Scientist: The target is the FAD assembly factor SdhE from Gammaproteobacteria: MKDPANHDFFEHPEKLRWACRRGMLELDVLLGNFLSEAYPELAREDKKRFVALLNCSDPELFAWLMGSATPEDSDLARITEIIHSHALSRF

The starting design is a 64-residue minibinder: PSKAEIKRLLREKLRRLFLENPGHSISGSIKAEIWDEFSDKYGLSLEEMEKILDEVRAEVRAEQ

Computed backbone of the complex, before any changes:
């Protein structure tokens, strides 16, 4: 039970919120809203994809989530598409 | 250590990371390690950590 949190990052809400803080208002709002509104209902593999996306750079995230670029990695492309669809559903 | 000392240590760590990483980006895995030390171990709240993060980032950018 006292195992370090070295593998359950994607199931740690406050750690995730901390990791979503990029210091760019647009990214912070987008990622924060997704984390609050959609992330809890994601399948386990998509949650892992989200954590992997958070390891990418801020310029990459901005290009993929706010611009029109698409990641070459299929797992990153899948999760960015999910995030983008969620953002559109918010209005 | 006091809360003021814990906050000072977090500021120093974040400042070092921002200066060592162009663009002042810190990966999610590194941020998870910082969480484990400063929230889980030392008891800082998410709000306290976020405030310090934003302050240090702004300070480093202003020095550039």
């Amino acid at each position: 039970m006292k195992d370090p949190a070295n593998h359950d990052f994607f199931e740690h809400p406050e750690k995730l919120r901390w990791a979503c803080r990029r210091g760019m208002l647009e990214l912070d709002v987008l990622l924060g809203n997704f984390l609050s509104e959609a992330y809890p209902e994601l399948a386990r593999e998509d949650k892992k994809r989200f954590v992997a996306l958070l390891n990418c750079s801020d310029p990459e995230l901005f290009a993929w989530l706010m611009g029109s670029a698409t990641p070459e990695d299929s797992d990153l492309a899948r999760i960015t598409e999910i995030i983008h669809s969620h953002a559109l559903s918010r209005f | 250590p006091s809360k003021a000392e814990i906050k000072r240590l977090l500021r120093e760590k974040l400042r070092r990371l921002f200066l060592e990483n162009p663009g002042h980006s810190i990966s999610g895995s590194i941020k998870a390690e910082i969480w484990d030390e400063f929230s889980d171990k030392y008891g800082l709240s998410l709000e306290e950590m976020e405030k310090i993060l934003d302050e240090v980032r702004a300070e480093v950018r202003a020095e550039q």

Where do they meet?

Colleague: The binder's second and third helices surround target Trp18, while its acidic residues pair with target Lys15 and Arg21. These structures are computed, so every binding effect is a prediction, not a measurement.

Scientist: If a binder with Ser25→Thr, Asp36→Leu and Arg57→Lys were built, would it beat the start?

Colleague: Probably not; it is predicted to fall short. Thr25 gains a hydrogen bond to target Asp58, and Lys57 pairs with target Asp28. But Lys57 also sits near the target's positive Arg21, and Leu36 forfeits the salt bridge to target Lys15, which may outweigh those gains.

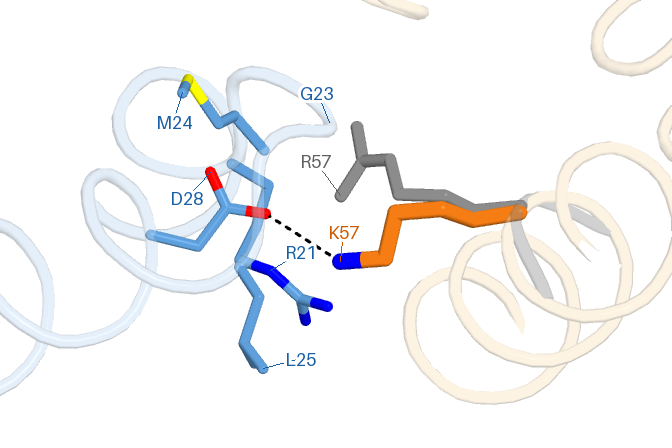
Arg57→Lys near target Arg21, Gly23 and Asp28, with the old binder overlaid on the new pose, old side chain gray, new orange and target blue. Dashes in these pictures mark polar contacts in a single prediction; some don't hold up in repeat predictions, and the text doesn't count them.

Scientist: Would you keep or drop Ala32→Pro, Ile34→Met and Leu46→Ala?

Colleague: Drop them; predicted binding suffers badly. Ile34 and Leu46 normally rest against target Trp18, and this variant cannot be placed reliably. Proline may disrupt the second helix, and alanine may leave a gap.

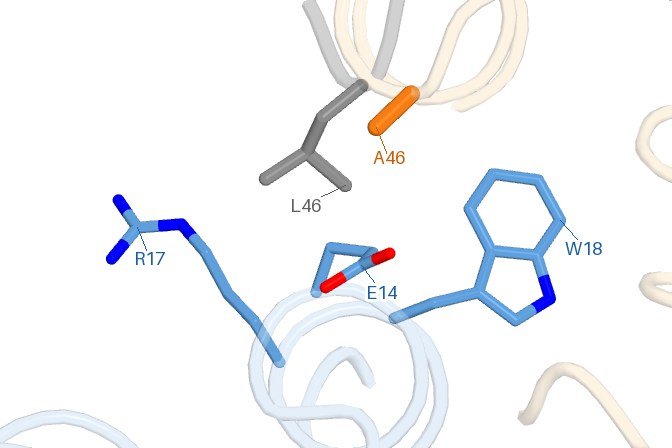
Leu46→Ala beside target Glu14, Arg17 and Trp18.

Scientist: Can I order His24→Met, Lys31→Arg and Leu53→Phe without losing binding?

Colleague: Yes, binding is expected to improve, making this the running best. Phe53 reaches target Arg21 and Arg22 as well as Trp18, leucine's only partner. Arg31 gives up packing against target Trp18 and Ala19 but forms a salt bridge with target Asp58, which Met24 grazes. No single mutation can take the credit.

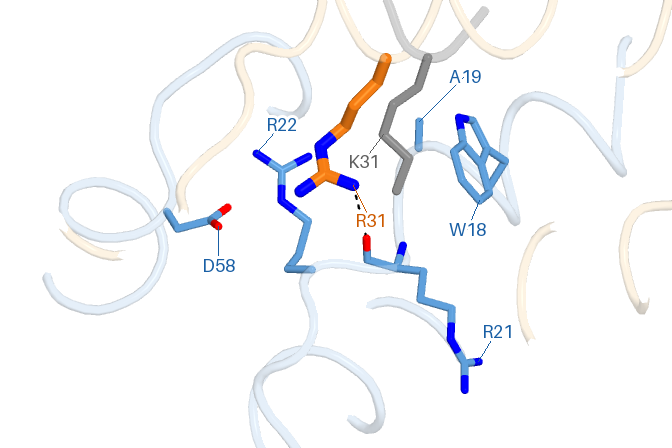
Lys31→Arg among target Trp18, Arg21, Arg22 and Asp58.

Scientist: Do Arg31→Tyr, Phe53→His and Arg57→Trp compromise binding relative to the running best?

Colleague: Yes, predicted binding weakens. Tyr31 loses the salt bridge to target Asp58, and the smaller, more polar His53 touches only target Trp18. Trp57 preserves the contacts with target Gly23, so the other two seem likelier causes.

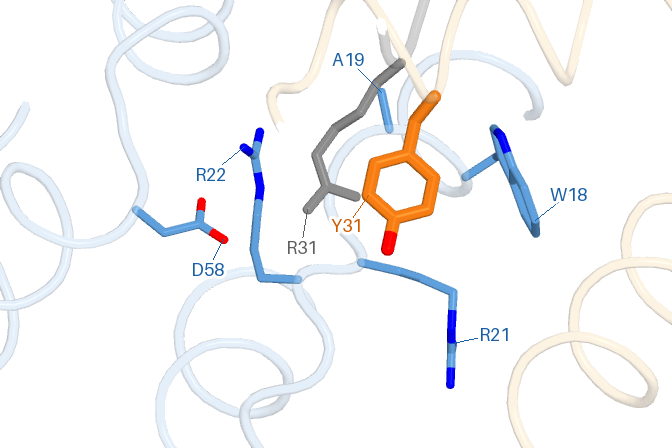
Arg31→Tyr among target Trp18, Ala19, Arg22 and Asp58.

Scientist: Would a variant with Asp36→Ile, Leu46→Ile and Met49→Ile beat the running best?

Colleague: Probably not; it is predicted to fall far short. No dependable bound arrangement emerges. Isoleucine cannot pair with target Lys15 as Asp36 does, and its branching near the backbone may fit poorly at 46 and 49, against target Trp18.

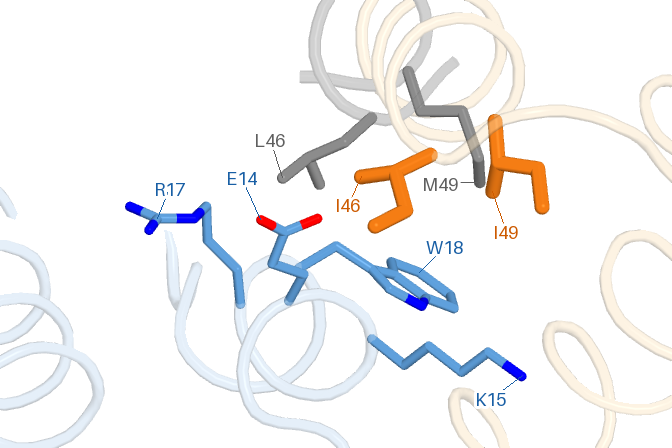
Leu46→Ile and Met49→Ile near target Glu14, Arg17 and Trp18.

Scientist: Keep or drop Ser29→Thr, Leu46→Tyr and Glu50→Arg?

Colleague: Drop them; modelled binding suffers. Arg50 turns a salt bridge with target Arg21 into a meeting of positive charges, a plausible cost. Tyr46 loses touch with target Glu14, while position 29 still only brushes target Asn55.

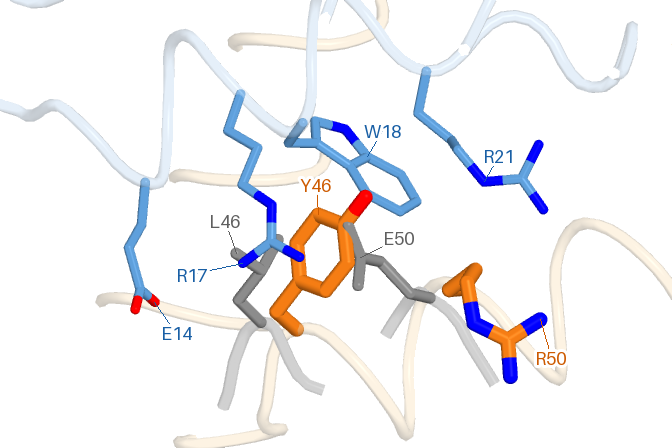
Leu46→Tyr and Glu50→Arg near target Glu14, Trp18 and Arg21.

Scientist: Can I safely order Ile34→Leu, Met49→Arg and Glu50→Gln?

Colleague: No, expected binding drops sharply. Leu34 scarcely reaches target Trp18, Arg49 puts a charge against that ring in place of a nonpolar chain, and neutral Gln50 loses the salt bridge to target Arg21. All three could contribute.

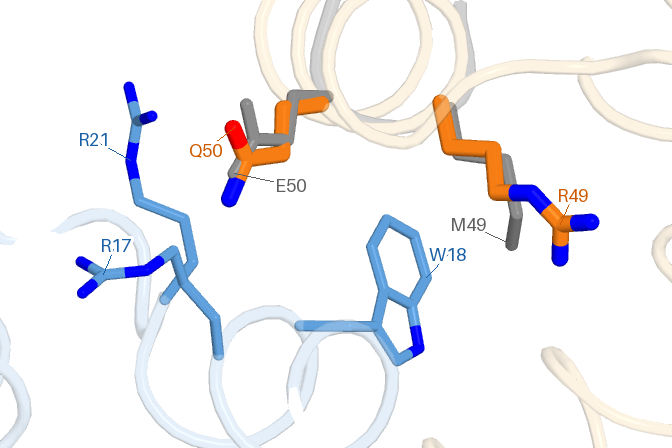
Glu50→Gln and Met49→Arg beside target Arg17, Trp18 and Arg21.

Scientist: Does Met49→Asn alone compromise binding?

Colleague: Yes, according to the prediction. Both side chains touch target Trp18, but a short polar amide probably covers the ring less well. Binder Trp35 also loses contact with target His12.

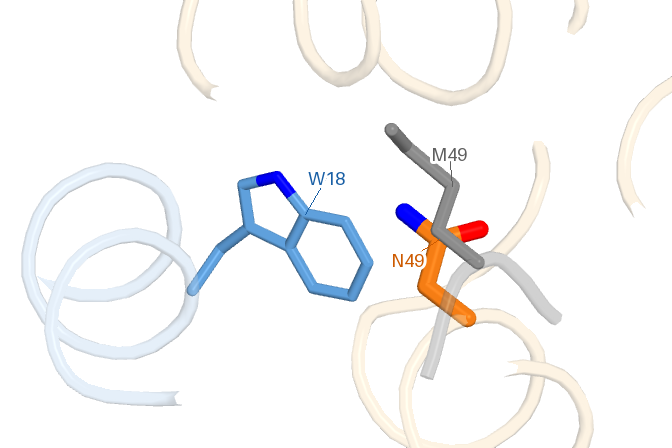
Met49→Asn beside target Trp18.

Scientist: Would Ser25→Thr, Trp35→Gln and Arg57→Ile together outdo the running best?

Colleague: Probably not; predicted binding is far worse. The variant's placement is uncertain, so I can only infer from what is removed: Trp35 spreads across target His12, Glu14, Lys15 and Trp18, and Arg57 hydrogen-bonds to the backbone of target Gly23. Glutamine lacks that breadth, and isoleucine's side chain cannot donate that bond.

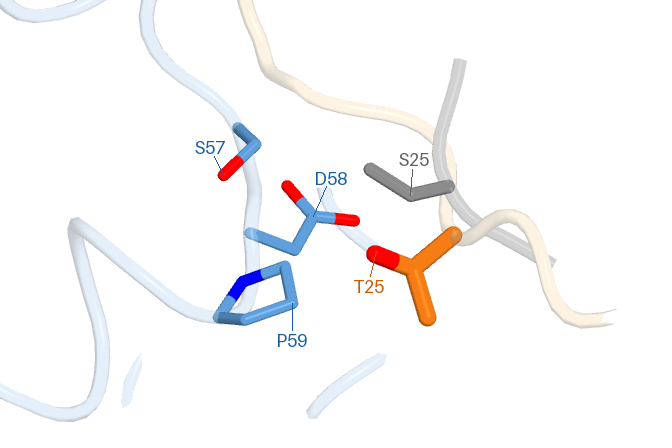
Ser25→Thr near target Ser57, Asp58 and Pro59, with the variant overlaid on the earlier pose.

Scientist: Would you keep Ile26→Val, Leu46→Phe and Phe53→Val?

Colleague: No; computed binding suffers. Val53 is apparently too short to reach target Arg21 and Arg22, Phe46 loses target Glu14, and binder Ile34 comes off target Trp18. Position 26 remains marginal.

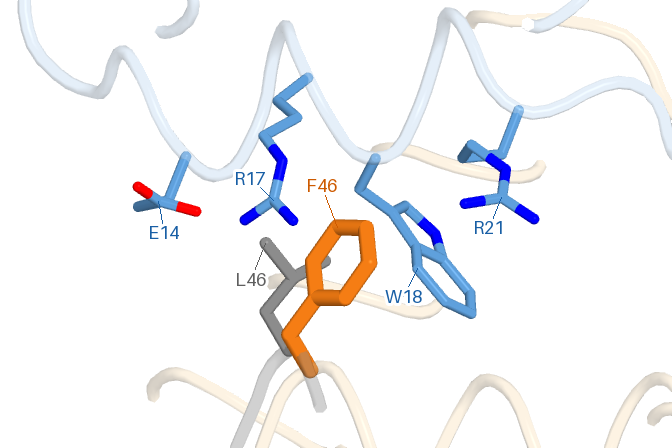
Leu46→Phe near target Glu14, Arg17 and Trp18.

Scientist: Can I order Met24→Asn, Asp40→Gln and Arg57→Trp without worry?

Colleague: No, binding is predicted to drop. Positions 24 and 40 surrender only glancing contacts, but Trp57 here loses arginine's hold on target Gly23. Binder Ile34 and Phe53 also shed packing, suggesting a wider loosening.

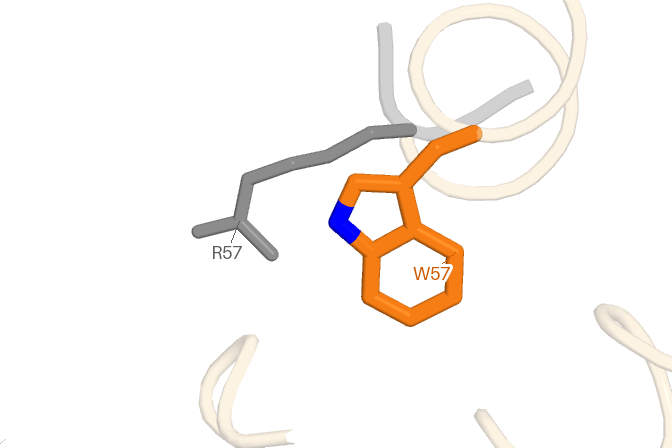
Arg57→Trp, with the old binder overlaid on the new pose and no target residue close enough to draw.

Scientist: Do Leu9→Lys, Glu50→Lys and Phe53→Leu compromise binding?

Colleague: Yes, modelled binding is weaker. Lys50 forfeits the salt bridge with target Arg21, and Leu53 misses target Arg22, which phenylalanine reaches. Position 9 stays off the interface, so the lost acid and ring seem likelier explanations.

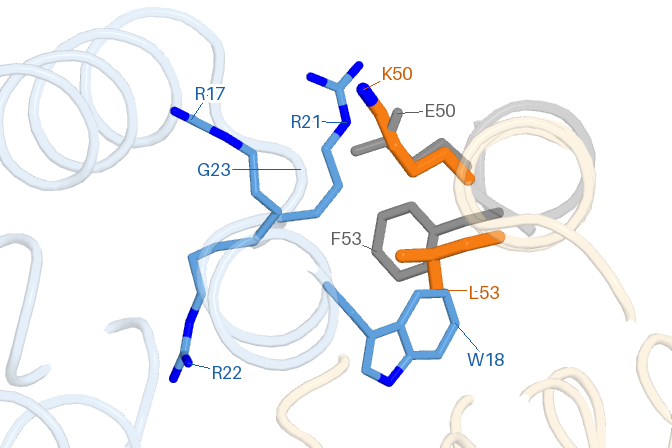
Phe53→Leu and Glu50→Lys near target Trp18, Arg21 and Arg22.

Scientist: Assuming a variant with Ile34→Val, Met49→Leu and Ile52→Val were built, would it win?

Colleague: Most likely; predicted binding improves, and it becomes the running best. Val34 and Leu49 maintain nonpolar contact with target Trp18, and position 52 still has no target partner. Binder Ser27, Gly28 and Ser29 gain contacts along target Leu54 and Asn55, perhaps because the binder settles differently.

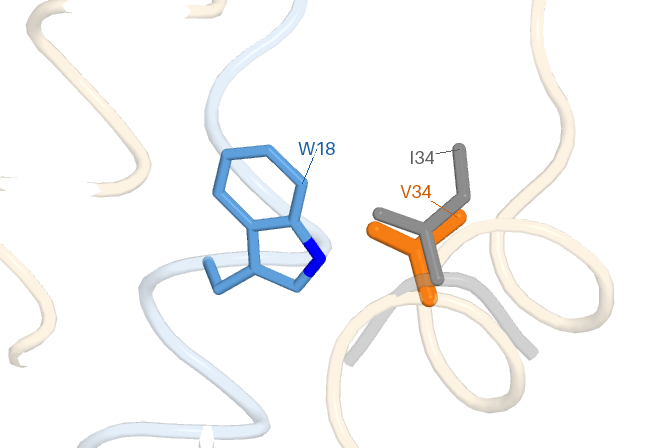
Ile34→Val beside target Trp18.

Scientist: Keep or drop Leu46→Gln, Phe53→Gln and Asp54→Gln?

Colleague: Drop them; predicted binding suffers greatly. Gln46 leaves target Glu14 and Trp18, Gln53 leaves target Arg21 and Arg22, and Gln54 loses the salt bridge to that same Arg21. Glutamine seems to supply neither the nonpolar surface nor the charge.

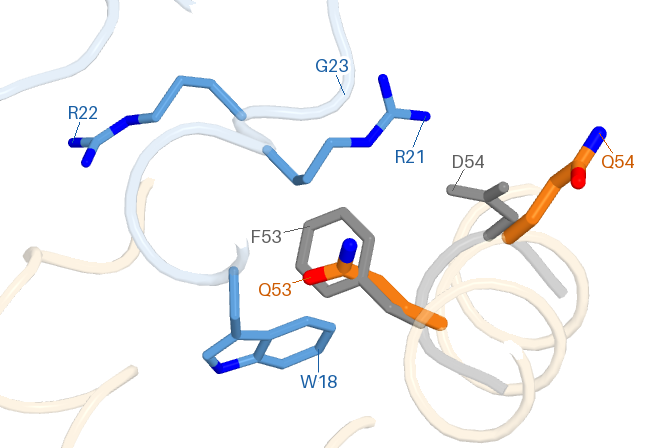
Phe53→Gln and Asp54→Gln near target Trp18, Arg21 and Arg22.

Scientist: Can I order Lys41→Arg without losing binding?

Colleague: Yes, binding is expected to hold about steady. Neither residue makes lasting contact with the target, and the charge is unchanged. The running best retains Lys41.

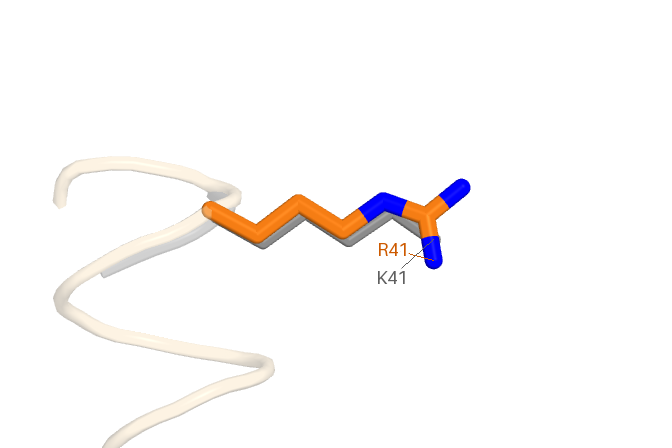
Lys41→Arg, with no target residue close enough to draw.

Scientist: Does Arg31→Met compromise binding?

Colleague: No, it is a predicted improvement and the new running best. By now Arg31 lacks its salt bridge to target Asp58 but still lies near the target's positive Arg22. Met31 keeps the backbone hydrogen bond to target Trp18 and lies against target Trp18 and Arg21, probably relieving repulsion. Binder Glu50 also gains a salt bridge to target Arg17.

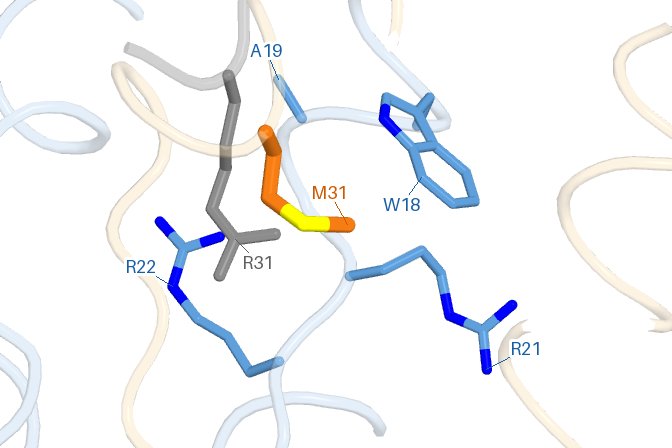
Arg31→Met among target Trp18, Ala19, Arg21 and Arg22.

Scientist: Would Glu50→Asn, Arg57→Glu and Arg61→Asn beat that?

Colleague: Probably not; modelled binding falls far short. Asn50 trades salt bridges with target Arg17 and Arg21 for a hydrogen bond to the latter. Glu57 pairs with target Arg21 but faces the target's negative Asp28, formerly arginine's partner. Asn61 lets go of target Gly23 and Leu25.

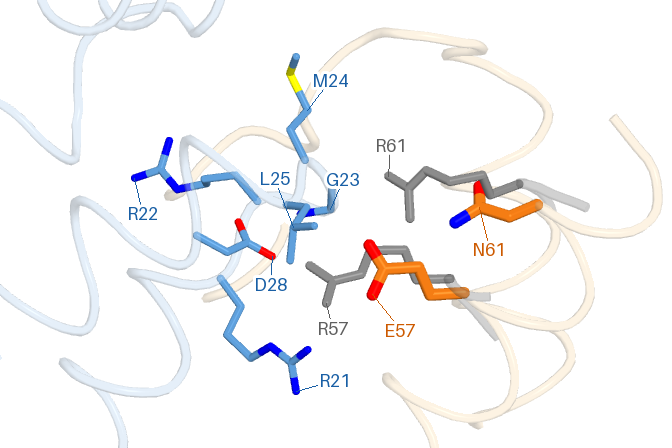
Arg57→Glu and Arg61→Asn near target Arg21, Gly23, Leu25 and Asp28.

Scientist: Would you keep Ser29→Leu?

Colleague: Drop it; predicted binding is far worse. Serine only skims target Leu54 and Asn55, whereas leucine presses against the latter. The contacts don't explain so large a loss, though bulk may be unwelcome here.

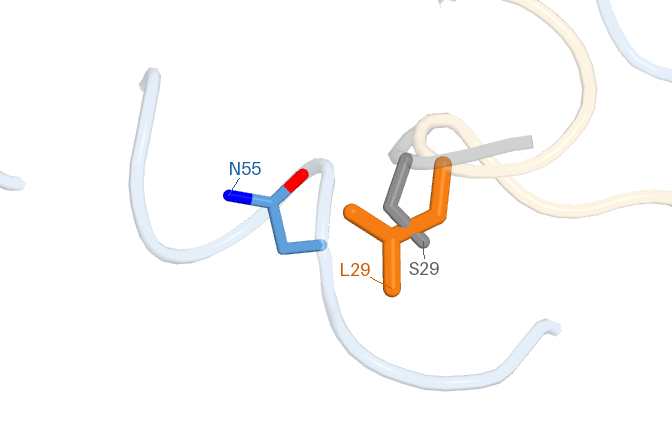
Ser29→Leu beside target Asn55.

Scientist: Can I safely order Ala32→Trp, Val34→Gln and Arg57→Val?

Colleague: No, expected binding drops steeply. Trp32 extends beyond target Phe9 to target Lys15, Ala19, Leu54 and Asn55. However, Gln34 nearly leaves target Trp18, and Val57 loses target Arg22, Leu25 and Asp28. Those losses may dominate, or tryptophan may crowd the site.

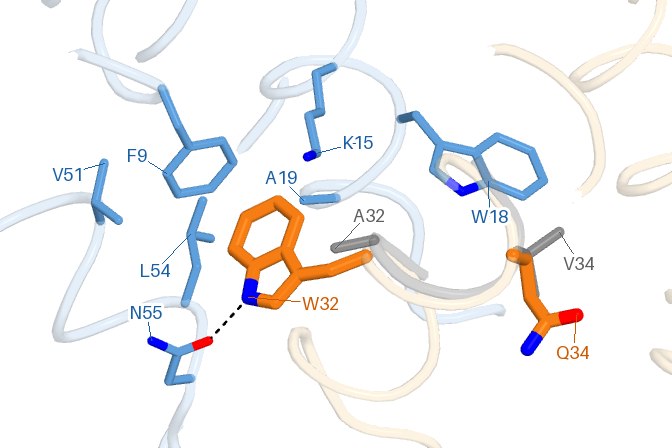
Ala32→Trp and Val34→Gln among target Phe9, Trp18, Leu54 and Asn55.

Scientist: Which design is best overall?

Colleague: The Arg31→Met variant, which also inherits Met24, Val34, Leu49, Val52 and Phe53. Its modelled interface is confident, and it is predicted to bind far better than the start: PSKAEIKRLLREKLRRLFLENPGMSISGSIMAEVWDEFSDKYGLSLEELEKVFDEVRAEVRAEQ

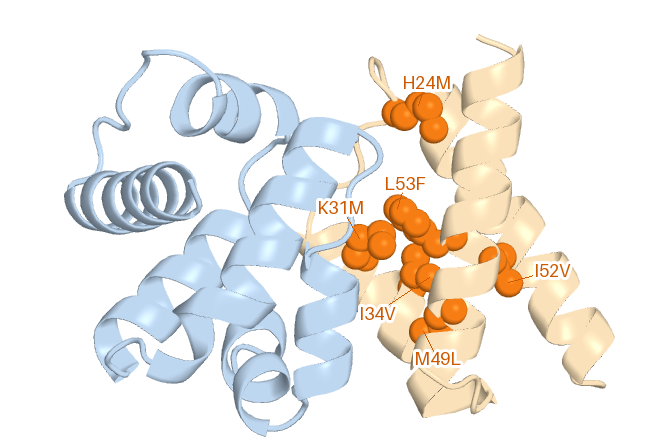
The final complex, target pale blue and binder pale orange, with side chains changed from the start as orange spheres.

Scientist: What does this target want from a binder?

Colleague: The predictions favor nonpolar side chains around target Trp18: methionine at binder position 31, aliphatic residues at 34, 46 and 49, and aromatic rings at 35 and 53. They also favor complementary charges around that core, with binder Asp36 facing target Lys15, binder Glu50 and Asp54 facing target Arg21, and binder Arg57 facing target Asp28. Binder Arg57 and Arg61 also hydrogen-bond to the target's loop backbone.

They argue against polar replacements around target Trp18, removing or reversing those paired charges, and leucine in place of the binder's small Ser29. Single mutations support the preferences at 29, 31 and 49; the rest are inferred from combined changes.